The surface this binder covered was a stretch of beta strands, rich in nonpolar side chains, with exposed backbone and arginines close by. It belonged to our target, an AraC family transcriptional regulator from Rhodococcus.

The target sequence was: MTFTVVKAEPCLVGGFVVPGAEPGVFGESGDLTDFTLERLRLRKIRDLMAVFTCHPRVGWSAVFGYRLDDPDDLETGDSMIRVGERYAARFVPDGPSPDLYKDLWRQVEMAEKEGVINRAYTQELAVIPERGEPVLYISVV

The starting minibinder, 81 residues long, was: MIEYETEEGIKISLVKFKYKDKPVIFVTIRYKGKIYNALLYFDEEEDEWKVAPLTEPASEELLELIEENQEEILEKINENQ

Structure prediction before any mutation:
């Protein structure tokens, strides 16, 4: 389990809205996420990002896509979501795995269960580069 | 997806979807260089649409922008069914 608490900078993410996409859910419940990531790869978006947002009355929703430096660069048909400045636990891979992204979410689950992080349940950011390893930014209280 | 701009220069983007068989609208507002995100959902107990802000704690500016444009937002959504 490998993480550091950082003051994460704000960013914009453009892409597809995926309602009900809960972070760290796998199997049949995670199939919509896998399908959406594949659609983005077919559009030749190389460095993928996902923003998961939780609201107490609606639950989870997500935007899967790409980093936007300029809102005007949003591709036609895509949605845009702002990720705010916040304190986050930055999780990185802690060993080899056939699926580093799923293992990052396992680390997050264990860190919360062990009480070493206190999750805010606001916004979570996943960074999935074409080259290199994925990173999770998990909002903390 | 529905995109439009009001006479005041407010750029609005809407995506309608269903969550657990209930309608939800993902709203993005661009106004005066600021970007706001919210969900509109229907509260069956109060029989009205409610706003769930997704960016920063709920701001009065975001709520005012939604309230001032909610009738048009819902009309745009209904026109595209």
């Amino acid at each position: 389990m490998t993480f550091t608490v950082v003051k994460a900078e704000p960013c914009l993410v453009g892409g597809f809205v995926v309602p009900g996409a809960e972070p760290g859910v796998f199997g049949e419940s995670g199939d919509l996420t896998d399908f959406t990531l594949e659609r983005l790869r077919l559009r030749k978006i190389r460095d993928l990002m996902a923003v998961f947002t939780c609201h107490p009355r609606v639950g989870w929703s997500a935007v899967f896509g790409y980093r936007l430096d300029d809102p005007d660069d949003l591709e036609t048909g895509d949605s845009m979501i702002r990720v705010g400045e916040r304190y986050a636990a930055r999780f990185v891979p802690d060993g080899p795995s056939p699926d580093l992204y799923k293992d990052l979410w396992r680390q997050v689950e264990m860190a919360e269960k062990e009480g070493v992080i206190n999750r805010a349940y606001t916004q979570e950011l996943a960074v999935i580069p074409e080259r290199g390893e994925p990173v999770l930014y998990i909002s903390v209280v | 997806m529905i995109e439009y701009e009001t006479e005041e220069g407010i750029k609005i983007s809407l995506v309608k979807f269903k969550y657990k068989d209930k309608p939800v609208i993902f709203v993005t507002i661009r106004y005066k260089g600021k970007i706001y995100n919210a969900l509109l959902y229907f509260d069956e107990e109060e029989d009205e649409w409610k706003v769930a802000p997704l960016t920063e704690p709920a701001s009065e500016e975001l709520l005012e922008l939604i309230e001032e444009n909610q009738e048009e937002i819902l009309e745009k959504i209904n026109e595209n069914q």

Every structure here was predicted, and every verdict on binding was inferred from those models, never measured. Mutations always refer to the binder, and the partners they touched belong to the target. Each step was compared with the current lead, initially the starting design.

The first step was Phe26Asn + Leu39Met. Phe26, on the binder's third strand, lay against target Val17, Val63, Ser79 and Ile81, while Leu39, on the fourth, met Val58. The expected effect on affinity was essentially none, and the starting design stayed. Asn26 now touched Pro19 and Met39 kept Val58, but the binder sat differently, which may have compensated for the missing ring.

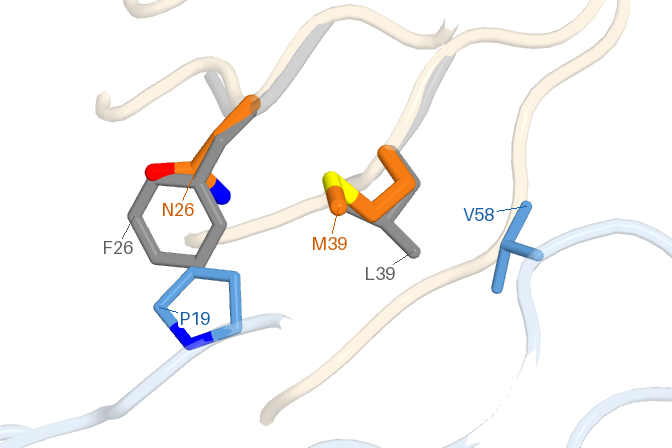
Phe26Asn + Leu39Met is shown near target Pro19 and Val58, the old binder laid onto the new pose, with old side chains gray, new ones orange and target residues blue. The close-ups each come from a single predicted structure, whose polar contacts are dashed; a bond that most other predictions lack is treated as absent in the text.

Next came Ala52Thr, on the fifth strand, where alanine rested on target His55. The change decreased predicted affinity and was dropped. Threonine only grazed Pro56, and although binder Leu39 and Leu54 picked up His55, packing against Val63 and Met80 was lost elsewhere. The branched side chain perhaps fitted poorly and shifted the sheet.

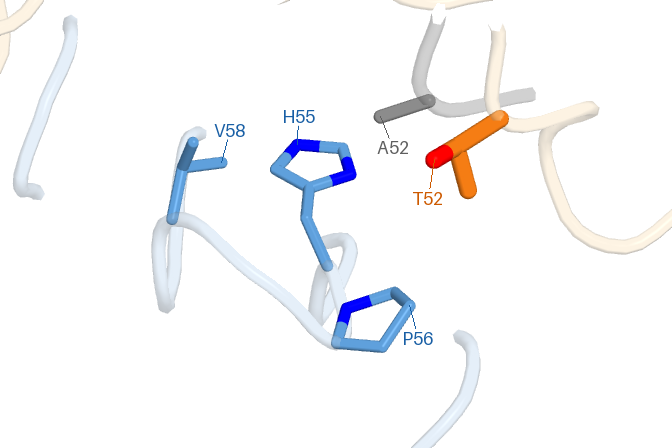
Ala52Thr is shown with target His55, Pro56 and Val58.

Leu54Gln altered a loop residue that leaned on target Thr53. Here the call was that predicted binding stayed flat, so leucine remained. Glutamine merely brushed Cys54, His55 and Pro56, and binder Glu56 lost its salt bridge to Arg82. New packing by binder Val15 on Val17 and Tyr19 on Gly59 may have balanced that.

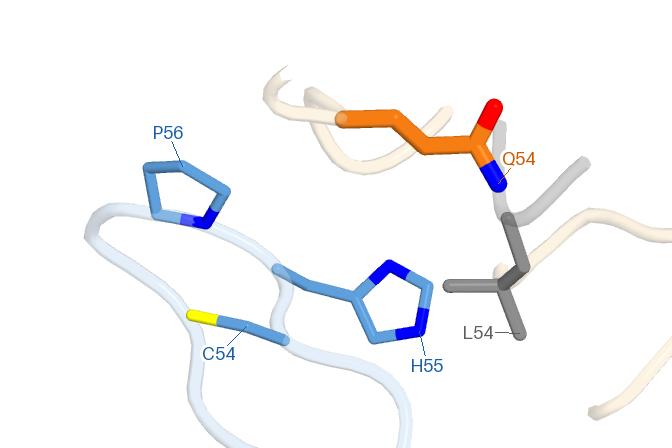
Leu54Gln is shown with target Cys54, His55 and Pro56, the old binder laid onto the new pose.

Leu54Ile revisited that contact with target Thr53. It likely left complex formation unaffected and was not kept. Isoleucine, similar in size and equally nonpolar, still reached Thr53. The binder's Glu56 salt bridge vanished again, suggesting that it contributed little.

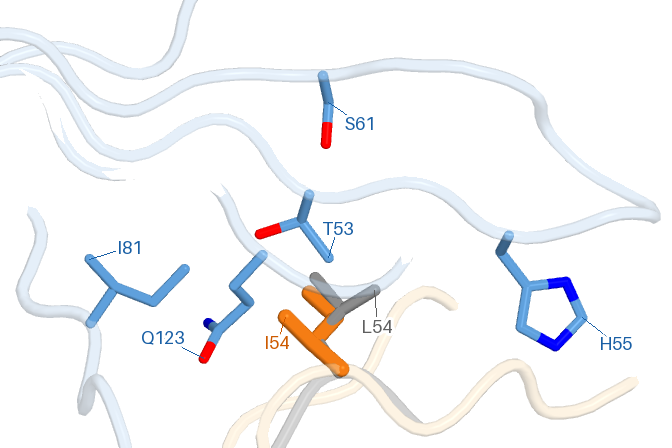
Leu54Ile is shown among target Thr53, His55, Ile81 and Gln123.

Then came Lys16Pro + Arg30Leu + Leu39Phe + Thr55Glu. Lys16 had no lasting partner, Arg30 touched target Pro71 and Met80 and paired with Asp72, Leu39 met Val58, and Thr55 lay against Arg82. The predicted effect on affinity was beneficial, and this became the current lead.

Phe39 spanned Thr53 and Val58, while Glu55 formed a salt bridge with Arg82 and a hydrogen bond to the Gly84 backbone. Pro16 stayed out of steady contact, and Leu30 hardly reached Pro71. The broader ring and new charge pair plausibly outweighed the lost arginine contacts, though no mutation could be credited alone.

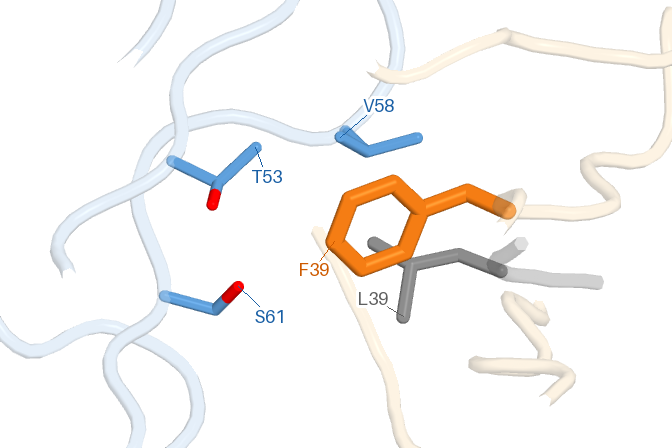
Leu39Phe is shown with target Thr53, Val58 and Ser61.

The next step was Tyr19Trp + Phe26Met + Thr28Leu + Asn37Leu. Tyr19 covered target Arg57, Val58 and Gly59, and Phe26 covered Val17 and Ile81. Thr28 hydrogen bonded to the backbone of Met80, and Asn37 to that of Met80 and Arg82. Together the changes sharply decreased predicted affinity and were discarded. No reliable placement emerged. Leucine side chains cannot hydrogen bond, so leaving the target backbone unsatisfied was one possible cause.

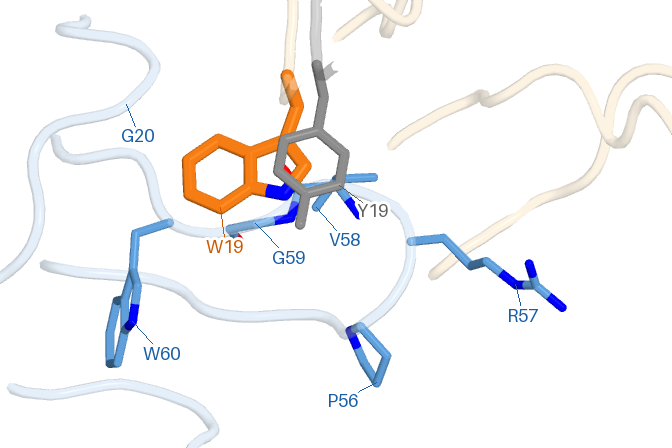
Tyr19Trp is shown near target Arg57, Val58 and Gly59, the variant laid onto the earlier pose.

In Met1Tyr + Phe17Asp + Asn37Val + Glu55Tyr, the outgoing Met1 lay along target Gly77, Asp78 and Ser79, and Phe17 touched Pro19. Asn37 held the target backbone, and Glu55 engaged Arg82 and Gly84. The call was that predicted binding went far down, and the current lead stood. The complex could not be modelled with confidence. Placing a charge beside nonpolar surface while removing polar partners may have been responsible.

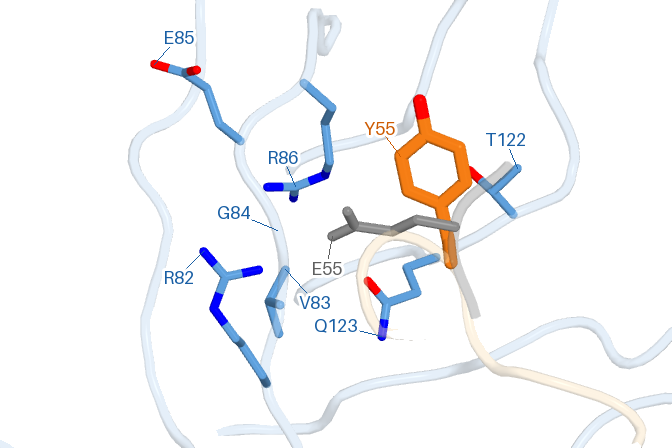
Glu55Tyr is shown with target Arg82, Gly84, Thr122 and Gln123.

Met1His + Val24Tyr + Phe26Val + Glu55Leu replaced residues that touched, respectively, the target's Gly77 to Ser79 stretch, Val58, Val17 with Ile81, and Arg82 with Gly84. This set likely disfavored complex formation strongly and was set aside. With no trustworthy pose, we could only suspect crowding at position 24, a gap at 26 or the missing salt bridge.

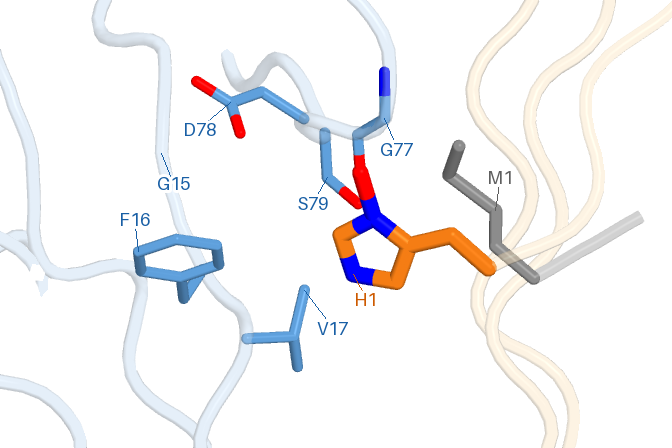
Met1His is shown with target Val17, Gly77, Asp78 and Ser79.

Phe26Pro changed only the residue lying over target Val17 and Ile81. The computed effect on affinity was severely detrimental, so phenylalanine stayed. The binder found no convincing position. Proline lacks the backbone NH used in strand pairing, and since asparagine had been tolerated here earlier, damage to the strand probably mattered beyond the loss of the aromatic ring.

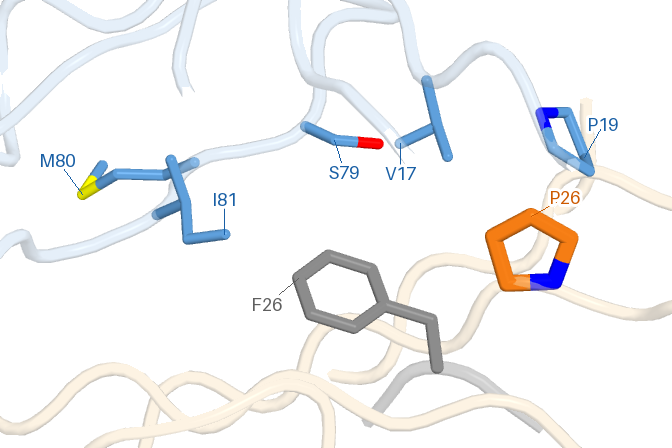
Phe26Pro is shown with target Val17, Pro19, Ser79 and Ile81.

In Ile2Lys + Tyr19Ser + Val27Ile + Glu55Phe, neither Ile2 nor Val27 had a regular partner, whereas Tyr19 covered target Arg57 to Gly59 and Glu55 engaged Arg82 and Gly84. The changes greatly decreased modelled affinity and were not carried forward. Ser19 hydrogen bonded to the Val58 backbone, Phe55 settled against Thr122 and Gln123, and binder Thr28 lost its packing on Met80. The new contacts apparently could not replace the tyrosine ring and the charge pair.

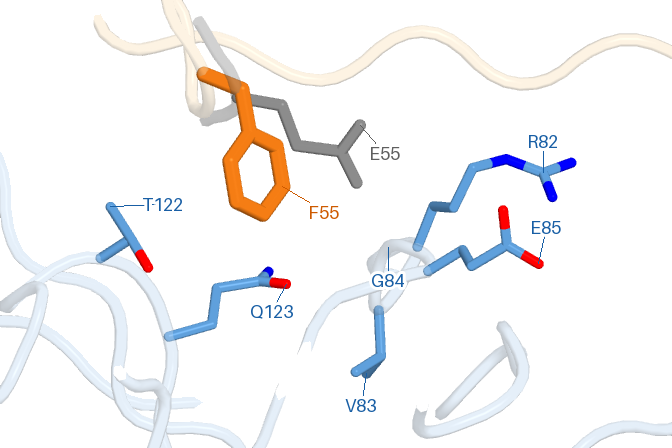
Glu55Phe is shown with target Arg82, Gly84, Thr122 and Gln123.

Ile35Val shortened a fourth-strand side chain that sat among target Leu12, Pro71 and Met80. Here the call was that predicted binding went up, making this the current lead. Valine kept those partners, and binder Leu30 now rested on Pro71, although Glu55 lost its hydrogen bond to Gly84. Removing a carbon may have let this edge sit closer.

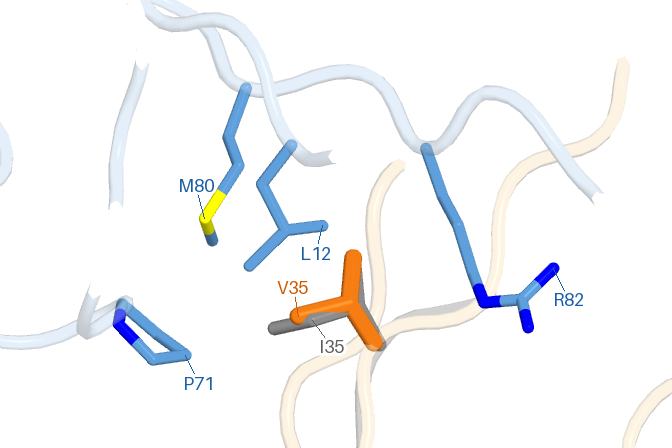
Ile35Val is shown with target Leu12, Pro71, Met80 and Arg82.

Phe17Trp + Tyr36Met followed. Phe17, on the second strand, by then touched target Pro19 and Val58, while Tyr36 had no consistent partner. The pair likely favored complex formation, and both entered the current lead. Trp17 reached across target Val17, Pro19 and Ser61, and Met36 made no steady contact. The larger ring over a mostly nonpolar patch was the natural explanation, but the mutations were never separated.

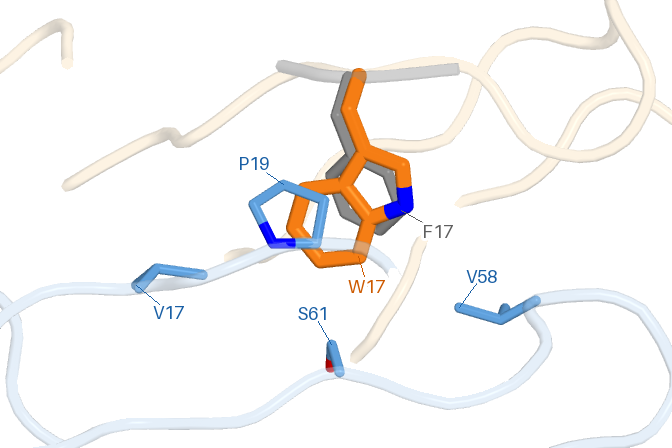
Phe17Trp is shown with target Val17, Pro19, Val58 and Ser61.

Val15Leu lengthened a residue on the same strand that touched target Val17. No appreciable effect on affinity was expected, and valine stayed. Leucine met the same partner, so its extra carbon seemed to add little.

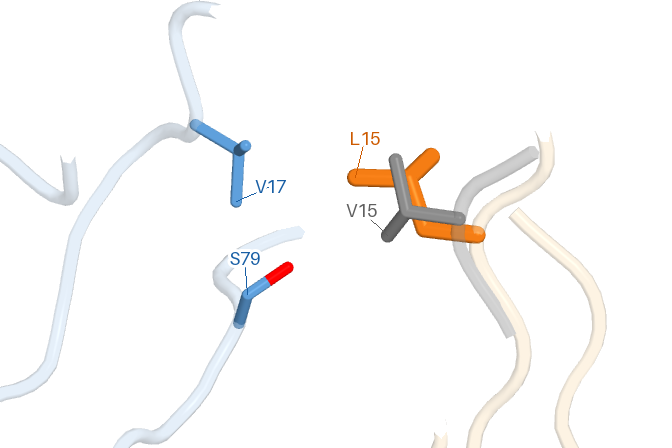
Val15Leu is shown with target Val17 and Ser79.

Phe42Leu replaced a fourth-strand ring that just skimmed target Arg57. The change did not noticeably alter predicted affinity and was not adopted. Leucine had no persistent target contact, consistent with a peripheral position.

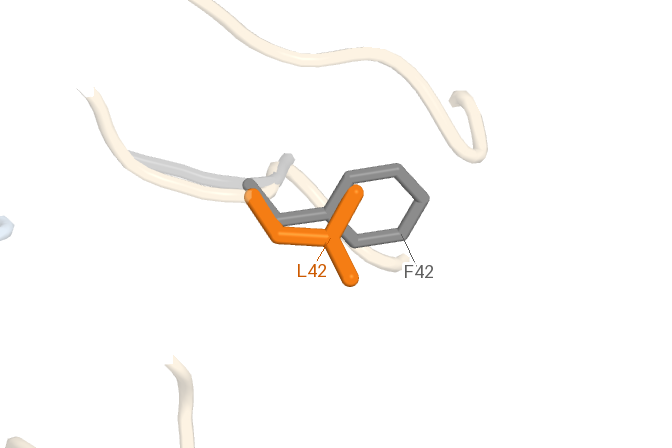
Phe42Leu is shown with no target residue near enough to draw.

Then came Trp17Val + Tyr19Lys + Val24Lys + Phe26Val. Between them, the old side chains covered target Val17, Pro19, Arg57 to Gly59, Ser61 and Ile81. The call was that predicted binding fell steeply, leaving the current lead in place. No dependable arrangement was found. Removing rings and bringing lysines toward Val58 and the positive Arg57 probably spoiled the chemical match.

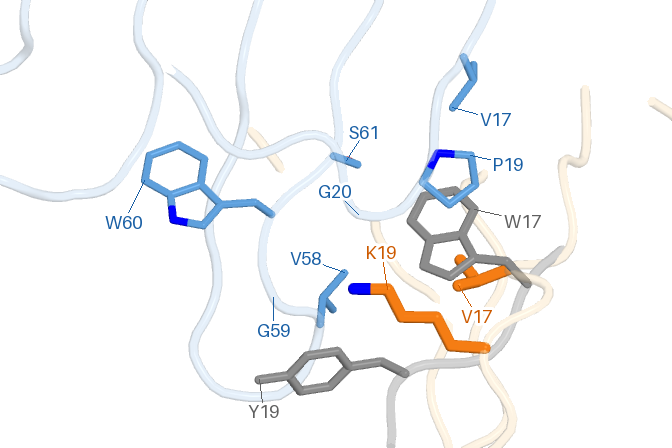
Tyr19Lys + Trp17Val is shown near target Val17, Pro19, Val58 and Ser61, the variant laid onto the earlier pose.

In Met1Ser + Phe26Leu + Phe42Asn + Ala52Gly, Met1 had lain along target Gly77 to Ser79, Phe26 over Val17 and Ile81, Phe42 lightly against Arg57, and Ala52 on His55. The combination likely disfavored complex formation heavily and was rejected. Its pose was uncertain. Every side chain became smaller, so accumulated losses of packing were a plausible cause.

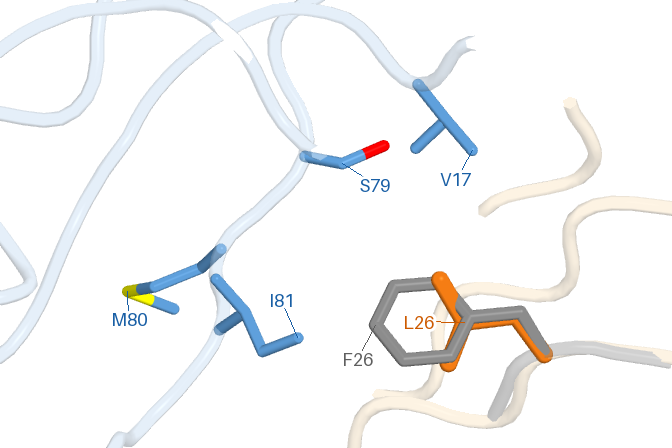
Phe26Leu is shown near target Val17, Ser79, Met80 and Ile81, the variant laid onto the earlier pose.

Met1Lys + Trp17His changed the residues covering target Gly77 to Ser79 and the patch of Val17, Pro19 and Ser61. The predicted effect on affinity was detrimental, and neither was kept. Lys1 hydrogen bonded to the backbone of Gly77 and Asp78, His17 retained only Pro19, and binder Phe39 picked up Ser61. These gains presumably did not repay the lost nonpolar packing.

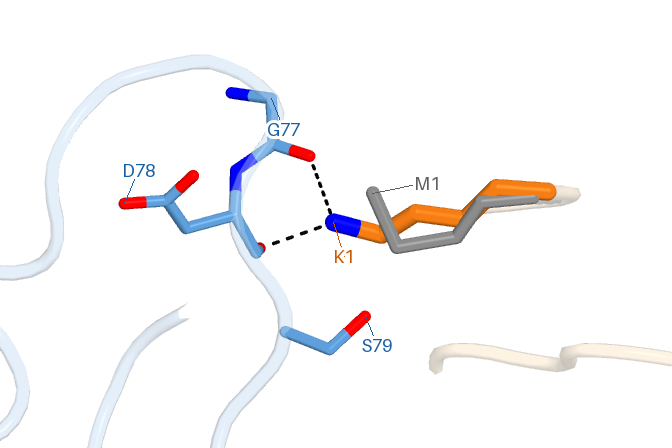
Met1Lys is shown with target Gly77, Asp78 and Ser79.

The best design overall therefore carried Lys16Pro + Phe17Trp + Arg30Leu + Ile35Val + Tyr36Met + Leu39Phe + Thr55Glu. It was predicted to bind far better than the start, through a confidently modelled interface.

Its sequence was: MIEYETEEGIKISLVPWKYKDKPVIFVTILYKGKVMNAFLYFDEEEDEWKVAPLEEPASEELLELIEENQEEILEKINENQ

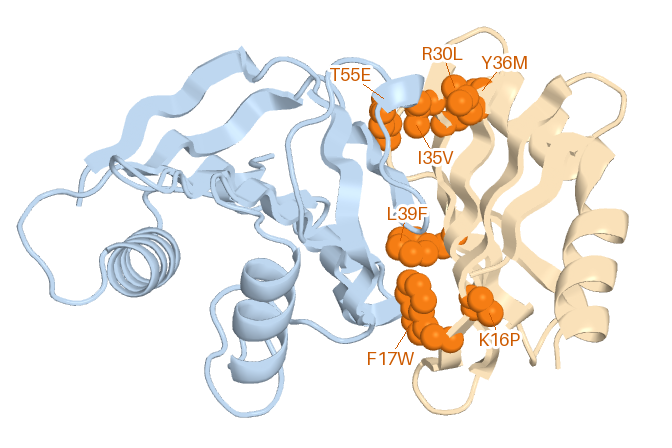
The whole final complex is shown with the target pale blue, the binder pale orange and side chains that differ from the start as orange spheres.

So what did this target want? The predictions favored a binder sheet presenting aromatic Trp17, Tyr19, Phe26 and Phe39 to the surface around target Val17, Pro19, Val58 and Ile81. They favored compact residues at binder positions 35 and 52, valine by target Pro71 and alanine by His55. Every lead kept Met1 and Val24 for packing, and polar Thr28 and Asn37 for the target backbone. In the best design, acidic Glu55 and Asp43 also paired with target Arg82 and Arg57, respectively.

Binder positions 15, 42 and 54 tolerated the substitutions tried. The models argued directly against proline at 26 and threonine at 52. With less certainty, because the mutations came in groups, they also argued against shrinking or charging the aromatic face, and against nonpolar or aromatic replacements at 28, 37 and 55.